Client: The target is (3R)-hydroxymyristoyl-[ACP] dehydratase from Flavobacteriaceae: MILHNFYRITQKSVTAQQRTTEIEINKDHEIYNGHFPGRPVTPGVVLMQLFKEEVERHFQKQLQLVRAENVKFMAVCNPSEDAKVILESEIEETGEFIKLKGLAKNGKGNVLKISSLYRILS

The starting binder is this nanobody, numbered sequentially along its chain: QLQLVESGGGLVQAGGSMRLSCAASGSIGNYEMGWHRQAPGKQRELVAAISLGGTIYDDSVKGRFTISRDNTKNTVYLQMNSLKVEDTAVYYCARFDFTPDRPRYYWGQGTQVTVSS

Co-folded model of the target and the binder:
Amino acid sequence: MILHNFYRITQKSVTAQQRTTEIEINKDHEIYNGHFPGRPVTPGVVLMQLFKEEVERHFQKQLQLVRAENVKFMAVCNPSEDAKVILESEIEETGEFIKLKGLAKNGKGNVLKISSLYRILS
Amino acid sequence: QLQLVESGGGLVQAGGSMRLSCAASGSIGNYEMGWHRQAPGKQRELVAAISLGGTIYDDSVKGRFTISRDNTKNTVYLQMNSLKVEDTAVYYCARFDFTPDRPRYYWGQGTQVTVSS
């Protein structure tokens, strides 16, 4: 599942268990409708969706989020201040489940740390 | 038609406390809820958000403000302590409806908070 026109991938490095992806967020995306000039704020659930899409891309499968654990939002993500976000993913596949440990970072530091469990749908 | 109605604003002395409430006309439990504020002549900015599994605060309010919710009452709260004059603003409740292809915000009408020195 893909967020329409929300971001583009600018670099990536992928192994079997790790994925590092640099993205550039579209600061003019409709999720920032009701614009506060110069102060767009990326919702927390959108940041979490970025990791789900990383895992879906990694396996080329649709996934269902079963649960998110140890979720820490450490900073506000404002793409007008810094549109580049680095997504670091540690990925483990176990049967029909996929475990993710994710860390999102920008120029100001850590933004989101998360552990997620996904079920493979098909 | 989701409606969000803020209440609890008013005048308070610096150093004081105030609790804002946001009553929703529908369910809030599966949505990210937030408080935003807009001071005169300034941009609306995030104050706090509560989502699945976590909360986030703007650095200017961290340690002083607490967002919480009661899903059975469809109500979101903002407890504001150690208030400062710079906290003076209209405070808006928001619900973020996330779908990957059409995300949307719903906003309340706002409630005025004025902190006097």

Consultant: All the structures and binding effects we discuss are computed predictions, not laboratory measurements.

Client: In the binder's CDR3, F98 rests against target L3, V45, V46 and Q49. Is it true that F98Y would leave predicted binding unaffected?

Consultant: No, predicted binding drops sharply, so the starting design stays as our reference. The mutant has no reliable bound position. Tyrosine adds only a hydroxyl, which suggests that this mostly nonpolar patch lacks either the room or a hydrogen-bond partner for it.

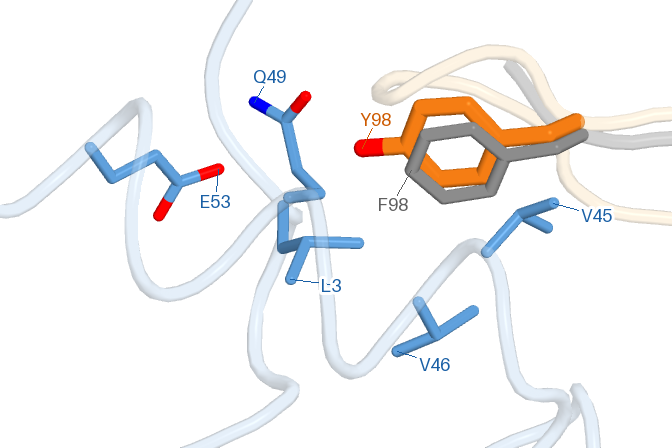
F98Y beside target L3, V45, V46 and Q49, with the old side chain gray, the new one orange and target residues blue. Here and below, any dashes link polar atoms that lie close in one sampled model; the text goes by what most predictions agree on, which may be fewer bonds.

Client: Further along CDR3, P103 touches target I31. Would P103K be predicted to bind less well than the reference?

Consultant: Yes, weaker binding is predicted, and proline stays. Where the lysine would sit is uncertain. Its charge may be unwelcome beside an isoleucine on the target.

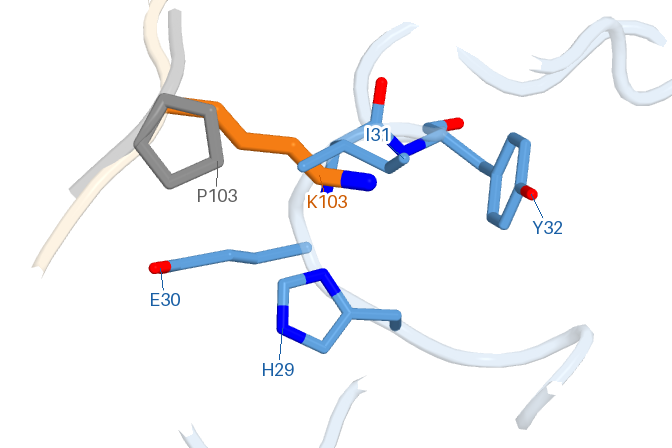
P103K, laid onto the reference pose, near target H29, E30, I31 and Y32.

Client: S51 in CDR2 only grazes target V45 and F73, while R102 in CDR3 has no consistent contact. Is S51F+R102K predicted to be a stronger binder than the reference?

Consultant: Yes, it is predicted to be stronger, and both edits enter the reference. F51 lies against target V45 and M48, K102 still has no regular partner, and binder R44 loses its contact with target F36. A ring covering hydrophobic helix residues that serine hardly reaches is the likely explanation, though the two edits are not separated.

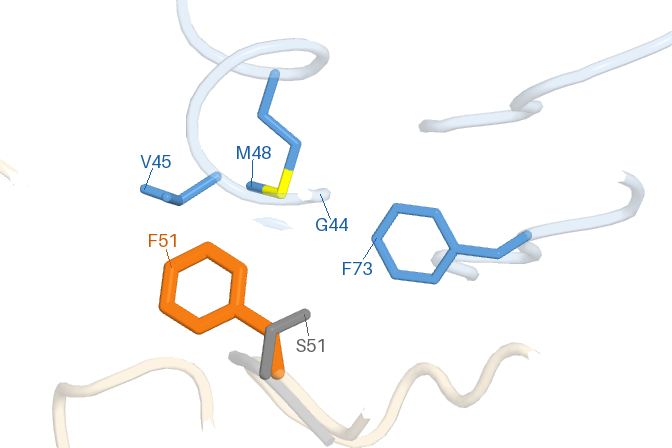
S51F with target G44, V45, M48 and F73.

Client: F51I+F98Q replaces that ring on target V45 and M48, along with the one now touching target I2, L3, V45, V46 and Q49. What is the predicted consequence for binding?

Consultant: Decline, and a steep one, so neither edit is kept. No dependable complex emerges. Isoleucine may fall short of the ring's reach, and glutamine brings a polar amide to a greasy patch. Either could be responsible.

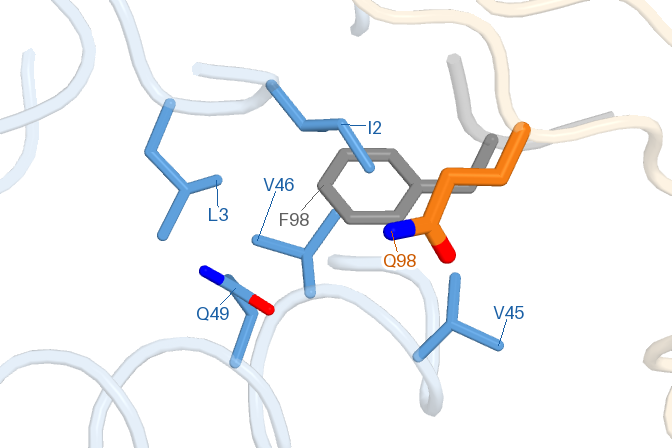
F98Q with target I2, L3, V45, V46 and Q49.

Client: F51D+F98R changes the same two binder rings, which both lean on target V45. Would predicted binding be unaffected?

Consultant: No, it is predicted to fall a long way, and the reference stands. The mutant cannot be placed with any certainty. Charged groups are costly to strip of water, and the valines, leucine and methionine here probably offer little in return.

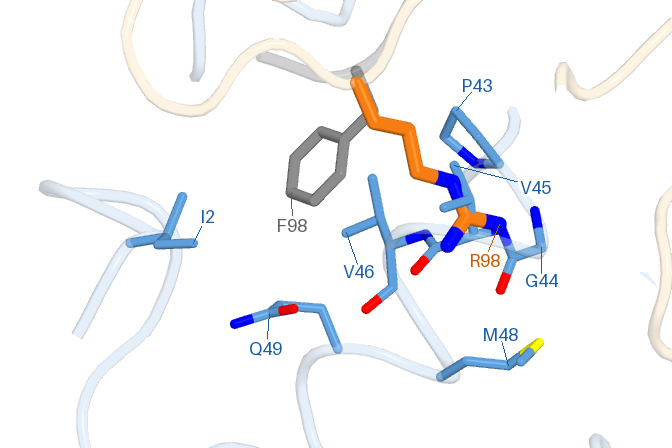
F98R, superimposed on the reference pose, near target I2, V45, V46, M48 and Q49.

Client: In the reference, I56 in CDR2 contacts target F73, A75 and V76, and Y105 in CDR3 contacts target F36. Is I56F+Y105E expected to bind less well?

Consultant: Yes, much weaker binding is expected, so the pair is set aside. The binding geometry is unresolved. Position 56 stays hydrophobic, whereas 105 trades a ring for a charge beside target F36. That looks the harsher change, but this mutant cannot apportion the loss.

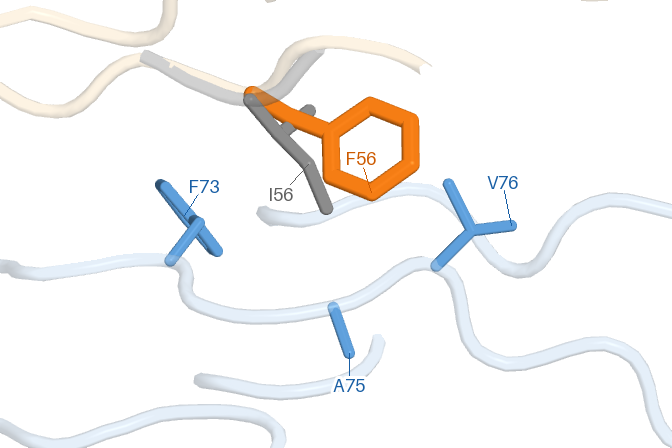
I56F, laid onto the reference pose, with target F73, A75 and V76.

Client: G54 in CDR2 just brushes target V71 and F73. Is G54V+Y105V, which also replaces the tyrosine on target F36, a stronger binder in the predictions?

Consultant: No, it is predicted to be weaker and is not adopted. V54 meets target F73, V105 has no lasting contact, and the nanobody shifts. Binder E32 leaves target P43 and gives up its hydrogen bonds to the backbone of G44 and V45, instead touching and hydrogen-bonding to target H35. Binder L46 picks up target F36. Either added bulk at 54 or lost bulk at 105 could drive the move.

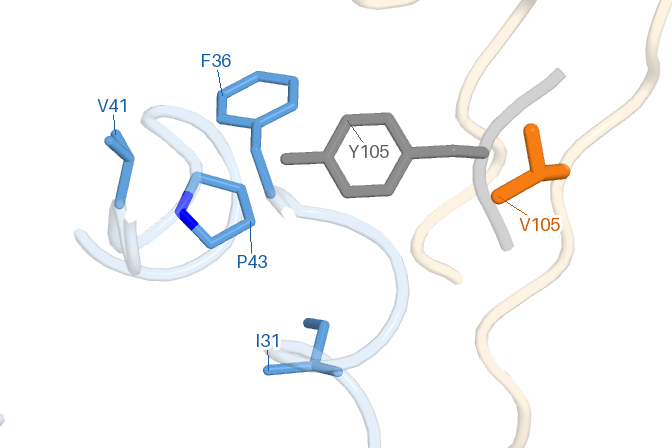
Y105V with target I31, F36, V41 and P43.

Client: I56Y+Y105E alters the binder's contacts with target F73, A75 and V76 at one site and F36 at the other. What verdict describes its computed effect on binding?

Consultant: Decline. The reference is unchanged. The loss is milder than with I56F+Y105E, but without a trustworthy structure for either mutant, contacts cannot explain the difference. The glutamate they share is a plausible liability.

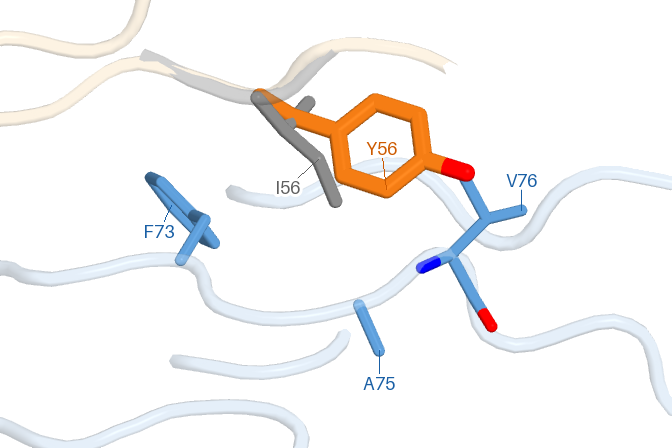
I56Y, overlaid on the reference pose, with target F73, A75 and V76.

Client: Binder F51 covers target V45 and M48, and binder G54 skims target V71 and F73. Is it true that F51S+G54N would make no difference to predicted binding?

Consultant: No, predicted binding falls heavily, with no clear docking arrangement, and both edits are dropped. Returning to serine presumably uncovers the hydrophobic spot on the target helix. The polar asparagine may add a penalty of its own.

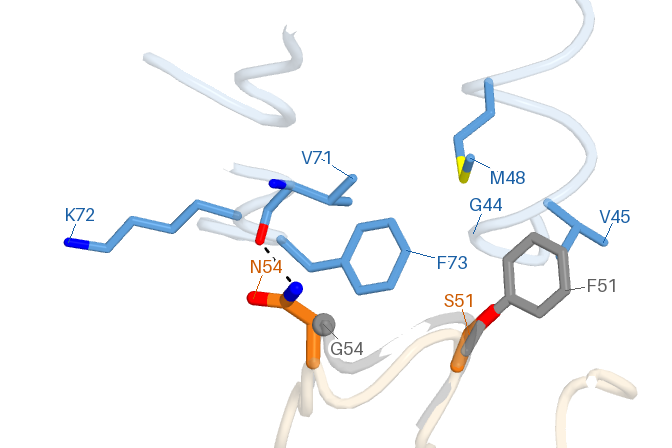
F51S+G54N with target V45, M48, V71 and F73.

Client: F51A+I56P changes the CDR2 side chains that meet target V45 and M48, and target F73, A75 and V76, respectively. Would this mutant be predicted to bind less well than the reference?

Consultant: Yes, far weaker binding is predicted, so we keep the reference. The mutant finds no convincing fit. Alanine is probably too short to replace the ring, while proline removes a backbone NH and could distort CDR2.

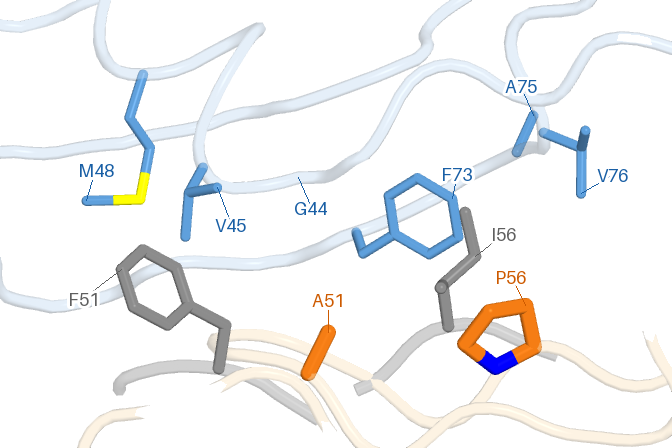
F51A+I56P with target V45, M48, F73, A75 and V76.

Client: E32 in CDR1 touches target P43 and hydrogen-bonds to the backbone of target G44 and V45, while binder Y105 sits on target F36. Is E32M+Y105L modelled as a stronger binder?

Consultant: No, it is modelled as much weaker and is not retained. Its placement is unreliable. Target G44 and V45 begin a helix, where exposed backbone NH groups suit a carboxylate. Methionine probably cannot fill that role, although the leucine edit may also contribute.

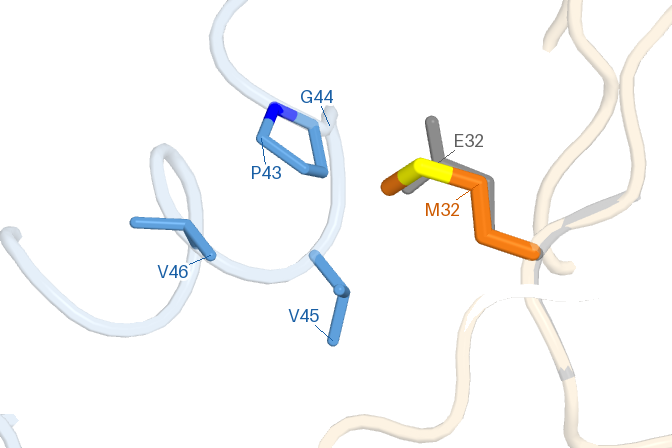
E32M, laid onto the reference pose, with target P43, G44, V45 and V46.

Client: Take Y105D alone, replacing the ring that meets target F36. Can you give its predicted binding consequence?

Consultant: Decline. It is a large one, leaving no well-defined complex, so tyrosine stays. Here position 105 is isolated, and a short acid appears to be a poor substitute for an aromatic ring. That supports suspicion of the earlier Y105E edits without proving their part.

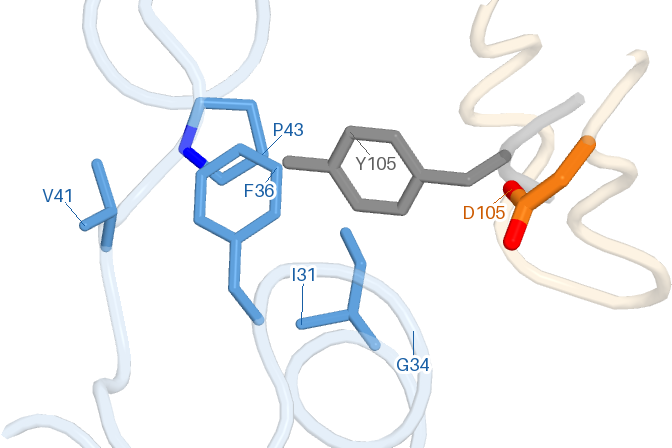
Y105D with target I31, F36, V41 and P43.

Client: F98G+Y105D combines that edit beside target F36 with removal of the side chain on target I2, L3, V45, V46 and Q49. Would modelled binding stay level with the reference?

Consultant: No, modelled binding drops greatly, and the mutant is discarded. Its contacts cannot be read reliably. Glycine probably leaves a gap and loosens CDR3, but Y105D is so damaging alone that the glycine's share is unknown.

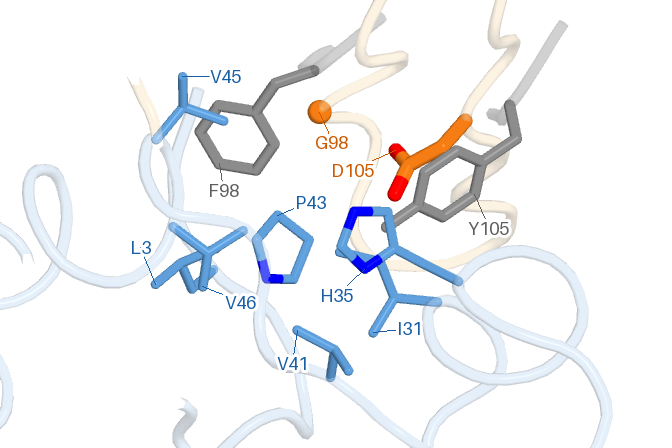
F98G+Y105D with target L3, I31, V41, P43, V45 and V46.

Client: D58 in CDR2 forms a salt bridge with target R39. Is D58N+Y105L, again changing the tyrosine on target F36, expected to bind less well?

Consultant: Yes, far weaker binding is expected, with no settled orientation, and the reference holds. Asparagine lacks the charge for the salt bridge, and leucine lacks tyrosine's flat ring and hydroxyl. Both mutants containing Y105L fare badly, hinting that hydrophobicity is not enough there, but each carries another edit.

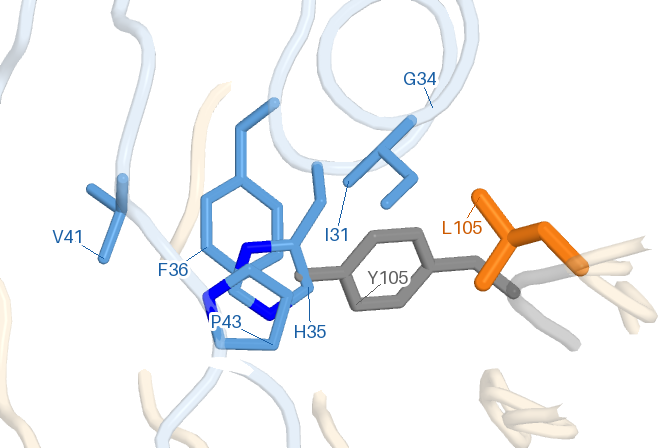
Y105L with target I31, H35, F36, V41 and P43.

Client: Back at binder F98, against target I2, L3, V45, V46 and Q49, is F98L predicted to bind more strongly than the reference?

Consultant: Yes, stronger binding is predicted, and this mutant becomes the reference. Leucine touches the same target residues, so the contacts alone do not explain the gain. A smaller nonpolar side chain may fit more comfortably against the helix, which would agree with the poor showing of the larger, more polar tyrosine.

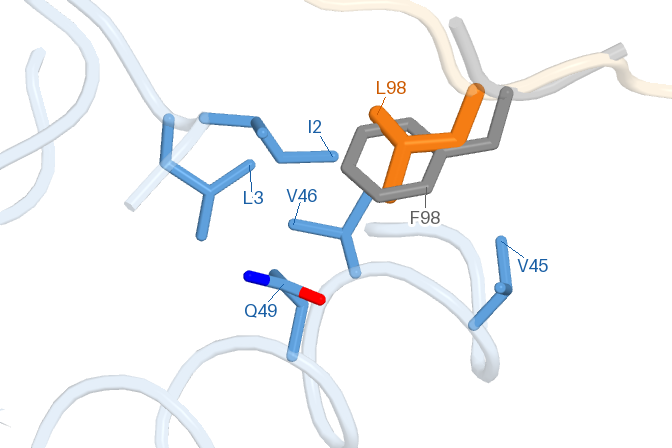
F98L with target I2, L3, V45, V46 and Q49.

Client: Binder P103 now lies against target E30 and I31. What does P103M do to computed binding?

Consultant: Improvement. The edit joins the reference. M103 keeps target I31 and reaches L3 and H29 in place of E30. Its flexible, uncharged chain probably settles into a largely nonpolar recess. Lysine is also long and flexible yet fares worse than proline in the starting design, so length alone seems insufficient.

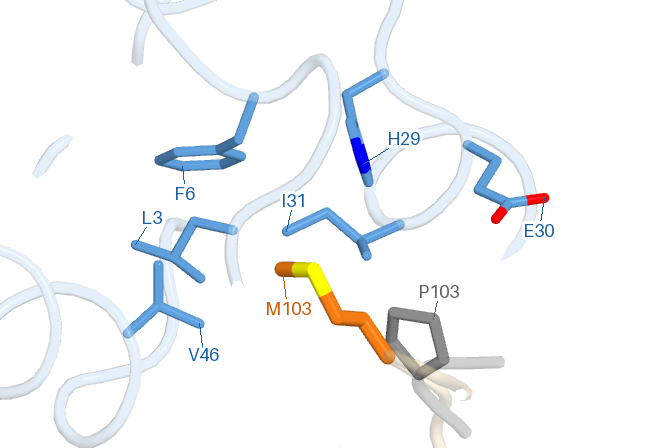
P103M with target L3, F6, H29, E30, I31 and V46.

Client: In CDR2, G54 hardly reaches target V71 and F73, while I56 rests on target F73, A75 and V76. Is it true that G54F+I56F would leave predicted binding unaffected?

Consultant: No, predicted binding rises, and both edits are kept. F54 covers target strand residues A68, V71 and F73, while F56 retains the isoleucine's partners. In the binder's framework, Q43 gains contacts with target G38 and R39, and R44 forms a backbone-to-backbone hydrogen bond with target R39. Binder D58 loses its salt bridge to that arginine, and binder L52 and L98 part from target M48 and L3, respectively.

Broader hydrophobic coverage plausibly outweighs those losses, though neither edit can be credited alone. Since F56 is acceptable here, Y105E looks the likelier cause of the I56F+Y105E result.

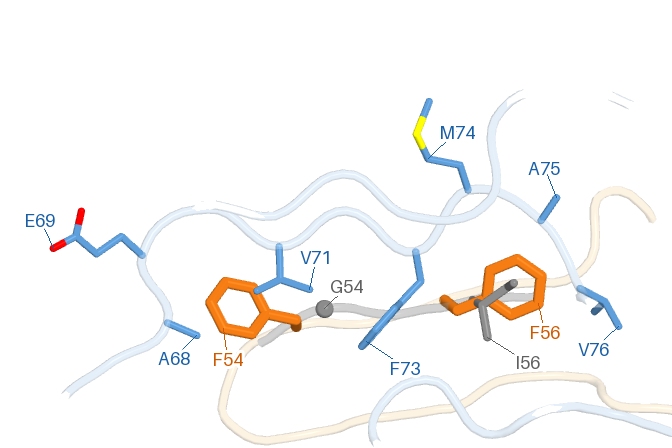
G54F+I56F with target A68, V71, F73, A75 and V76.

Client: Which design comes out best overall?

Consultant: The one carrying S51F+G54F+I56F+F98L+R102K+P103M, which is predicted to bind far better than the start and has a confidently modelled interface. Its sequence is: QLQLVESGGGLVQAGGSMRLSCAASGSIGNYEMGWHRQAPGKQRELVAAIFLGFTFYDDSVKGRFTISRDNTKNTVYLQMNSLKVEDTAVYYCARFDLTPDKMRYYWGQGTQVTVSS

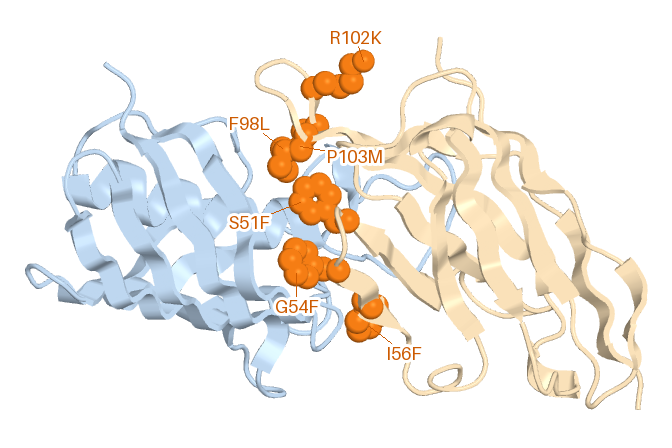
The whole final complex, with the target pale blue, the binder pale orange and side chains that differ from the start as orange spheres.

Client: What does this target want from a binder?

Consultant: The predictions favor hydrophobic coverage around a polar anchor. That anchor is binder E32, hydrogen-bonded to the backbone of target G44 and V45. Binder F51, F96 and L98 surround the same helix, with an aromatic ring apparently suiting 51 and leucine preferred to phenylalanine at 98. Rings at binder 54 and 56 are favored as a pair around target F73. At 103, uncharged methionine reaches target L3, F6, H29, I31 and V46 in the final design.

They also favor keeping binder Y105, which ends up against target P43 and hydrogen-bonded to the backbone of V41, while framework residues R44, Y92 and W107 meet target F36. Every mutant that replaces this tyrosine loses predicted binding, although only Y105D does so alone.

The clearest things to avoid are tyrosine at 98, lysine at 103 and aspartate at 105. Paired edits also argue, less directly, against removing the carboxylate at 32 or putting tiny, polar or charged residues at 51 and 98, where the target presents a mostly nonpolar surface.